Reshaping a minibinder against a bacterial Rhs protein

The starting design was a 67-residue minibinder that laid its first and third helices, together with a proline-rich loop, against a largely helical face of the target, the type IV secretion protein Rhs from Enterobacterales.

Starting design: MSEERRLEAIFYVFDYLGPPPDDDDFSEDTIDEALRIFFSHPPFYSDDERREVRELAHSFLRLIRSR

Target: MITARGSFRRLTPGEITLSRFLYKNAIDYSLVKVHNASYFPFGLQNEETAVTPNGELYWPKKHFREDFSTETTRYLWWFMHEMAHVWQYQMGMNVRLRGIMSWAVTYKYSLPDYYSLADYGMEA

Co-folded model of the target and the binder:
């Protein structure tokens, strides 16, 4: 499969398998696009940087790969780092969609440490 | 341990190593250094939680090395 420059592809089966090892079902993998494109336009691009705005990966030409699961450990680790940003984005989107974050509602379940909402949600 | 707590620790390891890493050969020692720093700050993790996160990170490293 060849992804044209300026286009995108979905995650490969190998990429999903490796991502599921760490992220399990915390990511909706069907929403993820892997762009063979830089996010920033001409002259603003760092050709050594991948960015993951809005839960979609953007790779510069020299670093885009058709399947990161078959690449070296360096490229796979880089890909998994970008997937962590996908997770952060989807976690923020999920919180907004639930409409739960008025302070008045959340105090009912106690937020003791200020650093993680999941701890309180799981302790019930 | 909650999925979110587990992933926050794993995210720190990825962020500590920075993208792209300097070479293809990550070490268990580098992961352990990142986790030592992460666990030294709030929110604190229990010994069982620390062990679970460490085992996951090391298992993942072994998995990607073996493919």
């Amino acid at each position: 499969m060849i992804t044209a420059r300026g286009s995108f592809r979905r995650l490969t089966p190998g990429e999903i398998t490796l991502s599921r090892f760490l992220y399990k079902n915390a990511i909706d993998y069907s929403l993820v696009k892997v762009h063979n494109a830089s996010y920033f336009p001409f002259g603003l691009q760092n050709e050594e940087t991948a960015v993951t705005p809005n839960g979609e990966l953007y790779w510069p030409k020299k670093h885009f790969r058709e399947d990161f699961s078959t690449e070296t450990t360096r490229y796979l680790w880089w890909f998994m780092h970008e997937m962590a940003h996908v997770w952060q984005y989807q976690m923020g989107m999920n919180v907004r969609l639930r409409g739960i974050m008025s302070w008045a509602v959340t105090y009912k379940y106690s937020l003791p440490d200020y650093y993680s909402l999941a701890d309180y949600g799981m302790e019930a | 341990m909650s999925e979110e707590r587990r992933l926050e620790a794993i995210f720190y390891v990825f962020d500590y190593l920075g993208p792209p890493p300097d070479d293809d050969d990550f070490s268990e020692d580098t992961i352990d250094e990142a986790l030592r720093i992460f666990f030294s700050h709030p929110p604190f993790y229990s010994d069982d939680e620390r062990r679970e996160v460490r085992e996951l990170a090391h298992s993942f490293l072994r998995l990607i090395r073996s493919r």

The binder's Phe14 and Phe60 both met the target's Leu22, Trp77 and Met80. Its Leu7 and Phe11 reached toward Trp87 and Gln88, while its loop crossed Arg74 and Trp78. All structures and binding changes here were computed predictions, not measurements. Each round altered the best design so far, called the parent.

We began with Ile10→Phe, in the binder's first helix, where isoleucine rested against the target's Leu22. The change was predicted to be tolerated, with no gain, and the parent stayed. Phenylalanine touched the same leucine, which picked up the binder's Leu7 but lost its Phe60. The larger side chain seemed merely to redistribute the packing.

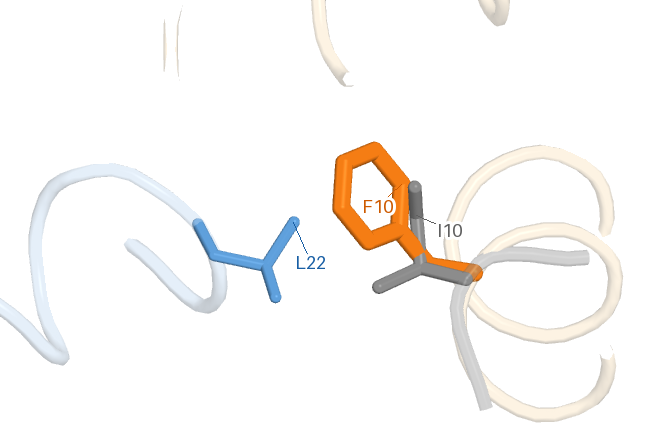
Ile10→Phe beside the target's Leu22, with the old side chain gray, the new one orange and target residues blue. Each close-up shows one of several predicted models, with close polar atoms joined by dashes; the description keeps to bonds found in a majority of the models.

Next came Leu63→Asp/Ile64→Ala, in the third helix. Leu63 had covered the target's Leu18 and Phe21, and Ile64 its Thr73, Leu76 and Trp77. This variant was expected to be a weaker binder and was dropped. Aspartate found no lasting partner, alanine only grazed Thr73 and Leu76, and the binder shifted. Stripping hydrophobic bulk from a greasy patch was the likely cost, though the two changes could not be separated.

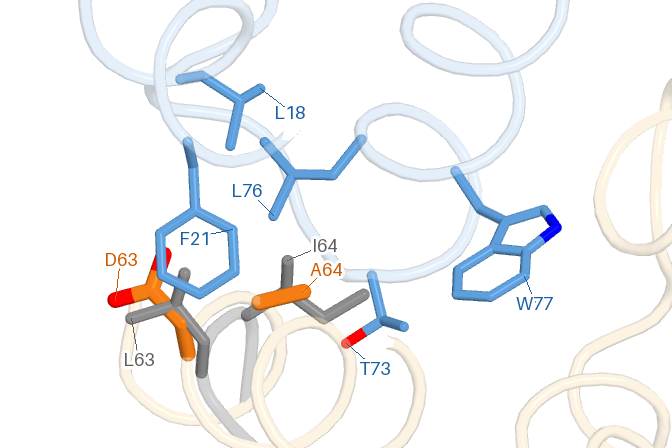
Leu63→Asp/Ile64→Ala, with the target's Leu18, Phe21, Thr73, Leu76 and Trp77.

The third round was Phe14→Val/Pro42→Tyr. Phe14 lay among the target's Leu22, Trp77, Met80 and His81, whereas Pro42 sat in a loop without steady target contact. The predicted effect was neutral, and the parent was retained. Valine reached only Trp77 and His81, and Tyr42 stayed out of the interface. The contacts did not explain why that lost packing cost so little.

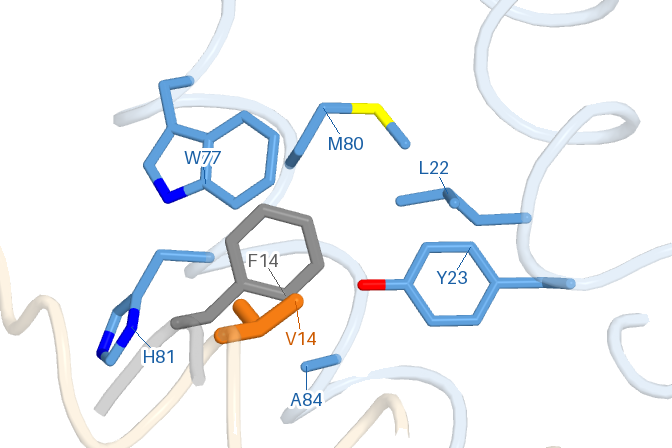
Phe14→Val among the target's Leu22, Trp77, Met80 and His81.

Then we had Leu17→Ile/Arg67→Lys. Leu17, at the end of the first helix, touched the target's Trp77. The terminal Arg67 lay against Leu76 and hydrogen-bonded to the backbone of Ser69 and Glu71. The pair was predicted to strengthen binding and became the parent. Isoleucine kept Trp77, lysine kept Leu76 without the hydrogen bonds, and the binder's Val13 now met Trp77 too. A snugger fit around that tryptophan may have helped, but neither change was tested alone.

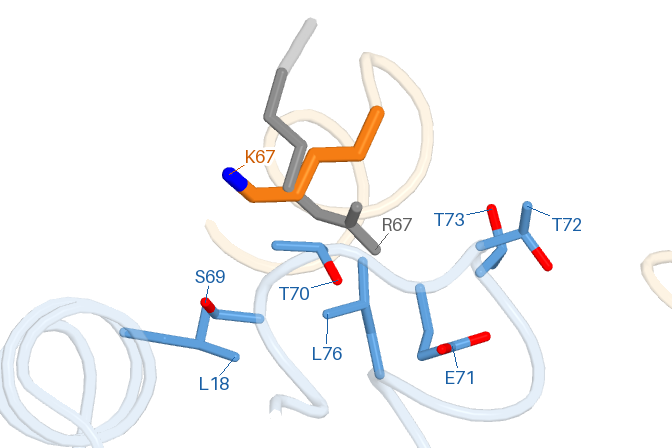
Arg67→Lys near the target's Ser69, Glu71 and Leu76.

Phe14→Ile followed, replacing the ring that lay among the target's Leu22, Trp77, Met80 and His81. It was predicted to weaken binding and was set aside. Isoleucine held Trp77 and His81 but let go of Leu22 and Met80, although the binder's Ile10 gained contact with Leu22. Poorer filling could not be the whole story, since valine had lost the same partners and been tolerated, albeit in an earlier parent and alongside another change.

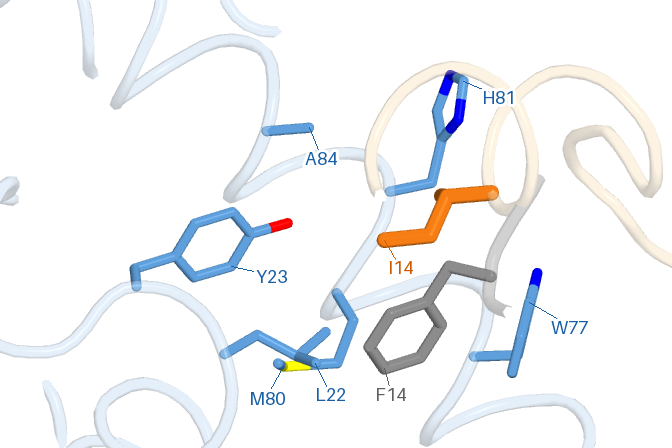
Phe14→Ile, with the target's Leu22, Trp77, Met80 and His81.

Phe14→Tyr added just a hydroxyl to the same ring, in the same surroundings. The predicted effect was strongly negative, and phenylalanine stayed. The binder moved, tyrosine retained only the target's Trp77, and the binder's Glu3, Val13 and Pro21 lost contacts as well. A buried hydroxyl needs both room and a hydrogen-bonding partner, and this largely nonpolar pocket may have offered neither.

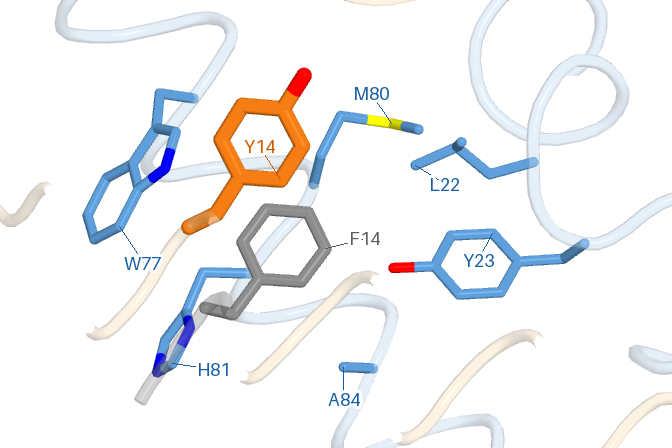
Phe14→Tyr, with the target's Leu22, Trp77, Met80 and His81.

The seventh round combined Pro19→Ser/Ile64→Asn. In the loop, Pro19 rested on the target's Trp78 and His81. Ile64 covered Thr73, Leu76 and Trp77, and made a backbone hydrogen bond to Thr73. The combination was predicted to be severely damaging and was discarded. The binder could no longer be placed reliably, so there were no new contacts to read. Making both sites polar plausibly removed nonpolar support at once from the loop and the third helix.

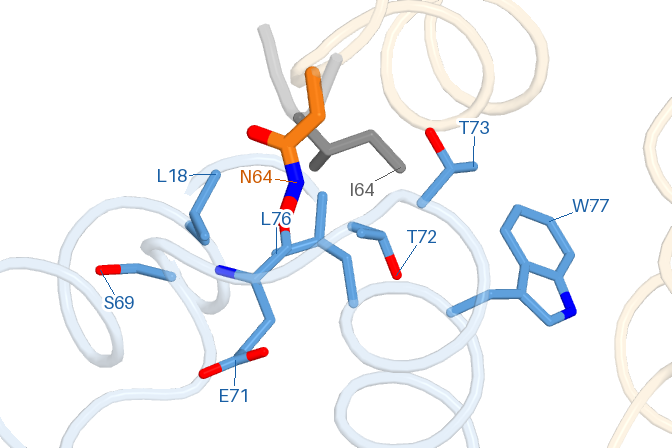
Ile64→Asn, with the target's Thr73, Leu76 and Trp77.

With Glu4→Leu we moved to the start of the first helix, where glutamate touched the target's Met91. Predicted binding was essentially unchanged, and the parent stood. Leucine reached Trp87 as well as Met91, but the binder's Glu3 slipped off Ala26. At this edge of the interface, a small gain and a small loss may have cancelled.

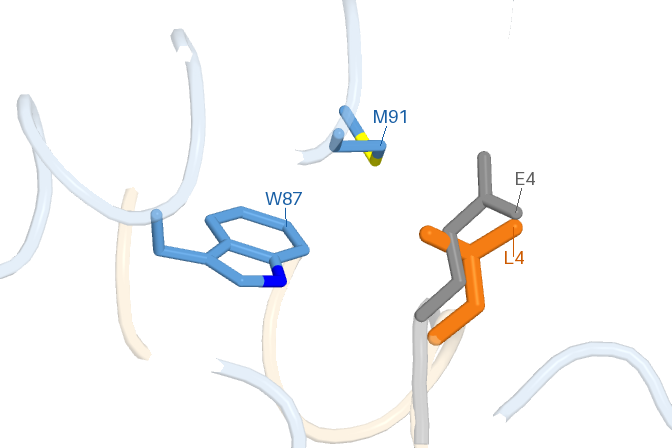
Glu4→Leu beside the target's Trp87 and Met91.

Ile17→Trp put a large aromatic where isoleucine met the target's Trp77. The result was expected to be a weaker binder, so isoleucine remained. The new ring still touched Trp77, but the binder's Pro21 left Arg74, its Lys67 left Leu76, and its Ile64 lost the backbone hydrogen bond to Thr73. The extra bulk probably eased the neighbouring parts of the binder away from the target.

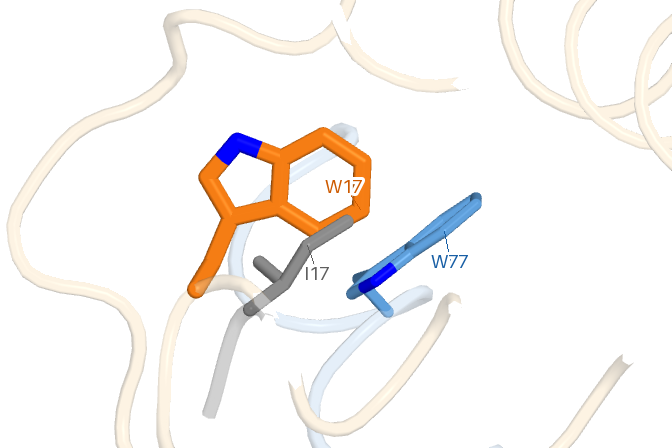
Ile17→Trp against the target's Trp77.

Glu8→Asp shortened an acidic side chain in the first helix that only brushed the target's Trp87. This was predicted to be tolerated without benefit and was not kept. Aspartate brushed the same ring, suggesting that the position contributed little with either acid.

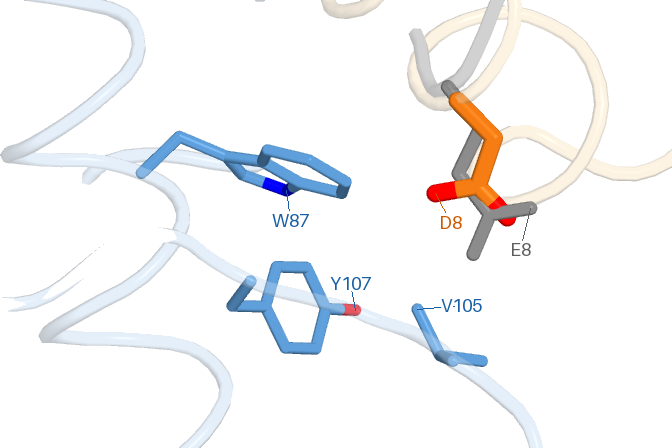
Glu8→Asp near the target's Trp87, Val105 and Tyr107.

The next pair was Val13→Ser/Pro19→Tyr. Val13 leaned on the target's Trp77, and Pro19 on Trp78 and His81. Together the changes were predicted to weaken binding greatly, and both were dropped. Serine made no lasting contact, and tyrosine lay against Trp77 and Trp78 but missed His81. The binder's Phe14 also lost Met80 and His81, and its Phe60 lost Trp77. The centre of the interface had apparently loosened, whether through the missing valine, the loss of proline's rigidity, or both.

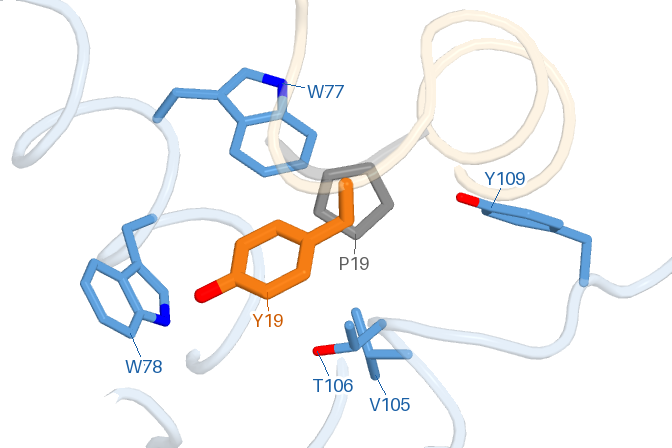
Pro19→Tyr near the target's Trp77 and Trp78, with the old binder superimposed on the new pose.

Phe60→Tyr altered the third-helix ring that sat among the target's Phe21, Leu22, Trp77 and Met80. The predicted effect was sharply negative, and the parent was kept. Yet tyrosine preserved all those partners, added Leu18 and hydrogen-bonded to the backbone of Leu76, while the binder's Glu3 lost Ala26. These contacts hardly accounted for the drop. Perhaps the hydrogen bond did not repay the cost of burying a hydroxyl in so hydrophobic a site.

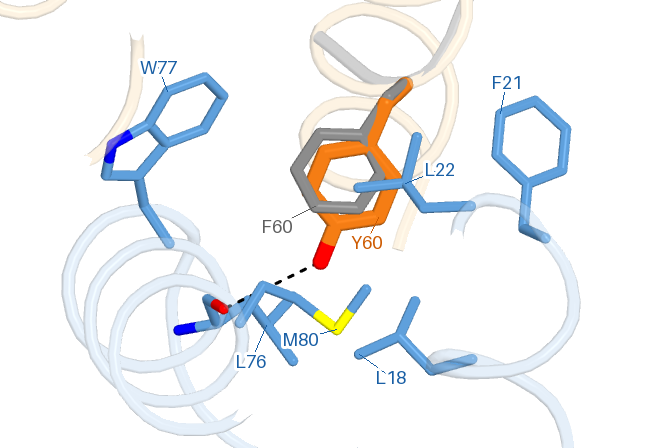
Phe60→Tyr among the target's Leu18, Phe21, Leu22, Leu76, Trp77 and Met80.

Leu56→Phe/Ile64→Met also concerned the third helix. Leu56 touched the target's Leu22, and Ile64 lay over Thr73, Leu76 and Trp77. This pair was predicted to be damaging and went no further. Phenylalanine met Phe21 and Leu22, while methionine kept the backbone hydrogen bond to Thr73 but no longer nestled against that residue. The binder shifted, and its Ser59 came off Phe21. Both replacements were hydrophobic, so shape was the likelier problem, at either position.

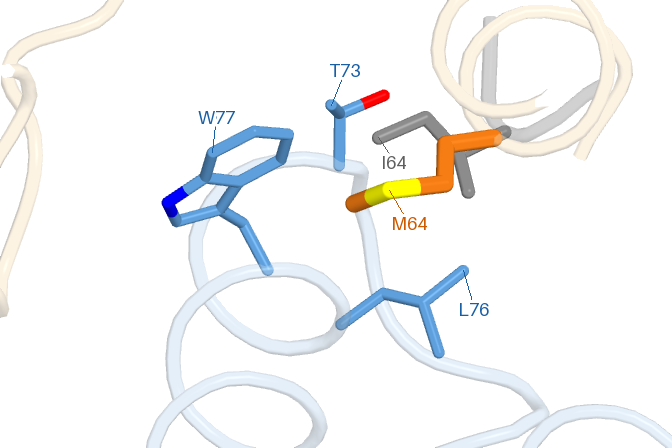
Ile64→Met by the target's Thr73, Leu76 and Trp77, with the old binder superimposed on the new pose.

Then came Glu3→Leu/Asp22→Glu. Near the binder's amino terminus, Glu3 touched the target's Ala26, while Asp22 in the loop had no steady partner. The pair was predicted to be advantageous and became the new parent. Leucine lay against Lys24 as well as Ala26, and Glu22 remained unengaged. Nonpolar contact with alanine and the hydrocarbon stem of lysine was a plausible source of the gain, though an indirect effect of Glu22 could not be excluded.

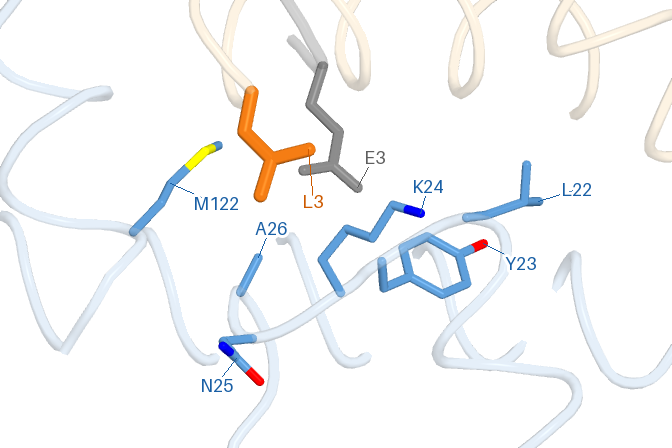
Glu3→Leu beside the target's Lys24, Asn25 and Ala26.

Phe14→Tyr/Lys67→Arg revisited two positions. Phe14 still sat among the target's Leu22, Trp77, Met80 and His81, and Lys67 rested on Leu76. The variant was expected to be a much weaker binder and was rejected. This time tyrosine touched Trp77, Met80, His81 and Ala84, but again lost Leu22. Arginine met Leu18 and Leu76 and hydrogen-bonded to the Ser69 backbone, while the binder's Ile64 lost its bond to Thr73. Tyrosine was the likelier cause, since on its own it had produced a large predicted loss earlier.

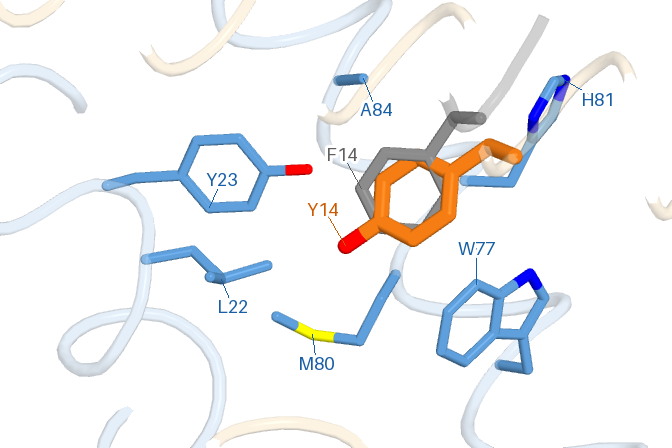
Phe14→Tyr, with the target's Leu22, Trp77, Met80, His81 and Ala84.

Pro20→Lys changed a loop residue that lay against the target's Arg74 and Trp78. It was predicted to strengthen binding and was carried forward. Lysine kept the contact with Trp78 and reached Glu48, forming a salt bridge and a hydrogen bond to its backbone. The binder's Asp23 also gained a salt bridge with Arg74. Lysine probably suited this spot because its stem could lie along the ring while its charged tip found an acid.

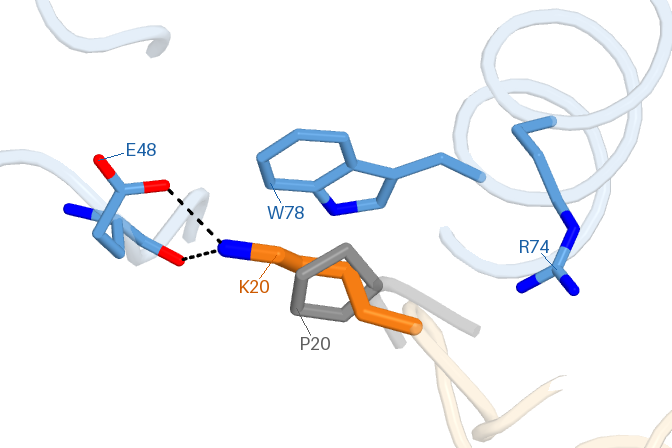
Pro20→Lys, with the target's Glu48, Arg74 and Trp78.

That design was the best of the run, carrying Glu3→Leu/Leu17→Ile/Pro20→Lys/Asp22→Glu/Arg67→Lys. Its interface was modelled with confidence, and it was expected to be a much stronger binder than the start.

Final design: MSLERRLEAIFYVFDYIGPKPEDDDFSEDTIDEALRIFFSHPPFYSDDERREVRELAHSFLRLIRSK

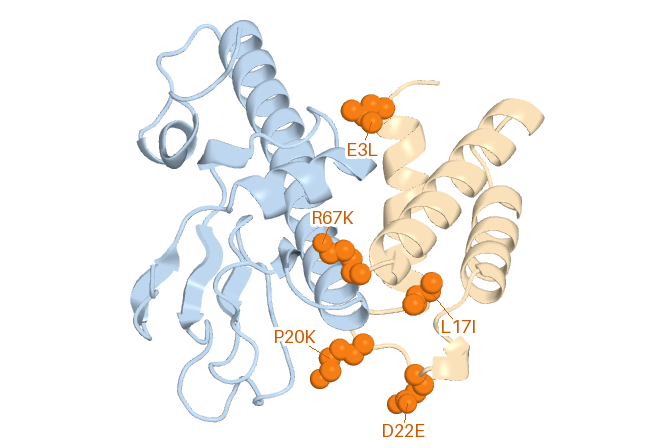
The final complex, with the target pale blue, the binder pale orange and the side chains that differ from the start as orange spheres.

So what did this target want? The predictions favored a hydrophobic centre around its Phe21, Leu22, Trp77 and Met80, filled by the binder's Phe14 and Phe60. Tyrosine was the residue to avoid at both, even when it made a hydrogen bond, and smaller branched residues at 14 offered no gain. Around that centre they favored isoleucine over tryptophan at 17, and keeping Val13, Pro19, Leu56, Leu63 and Ile64, although the evidence for those five came only from paired changes. The binder's Leu7 and Phe11 carried the contact toward the target's Trp87 and were never varied.

The predicted gains came from around the rim. The clearest was lysine at binder position 20, paired with the target's Glu48 while the binder's Asp23 met Arg74. Leucine at 3, against the target's Lys24 and Ala26, and lysine at 67 were favored as members of pairs, and the changes tried at 4, 8 and 10 made little difference. Overall, the predictions favored keeping the centre nonpolar and closely fitted, and placing charges at the edge, where the target offered an opposite charge.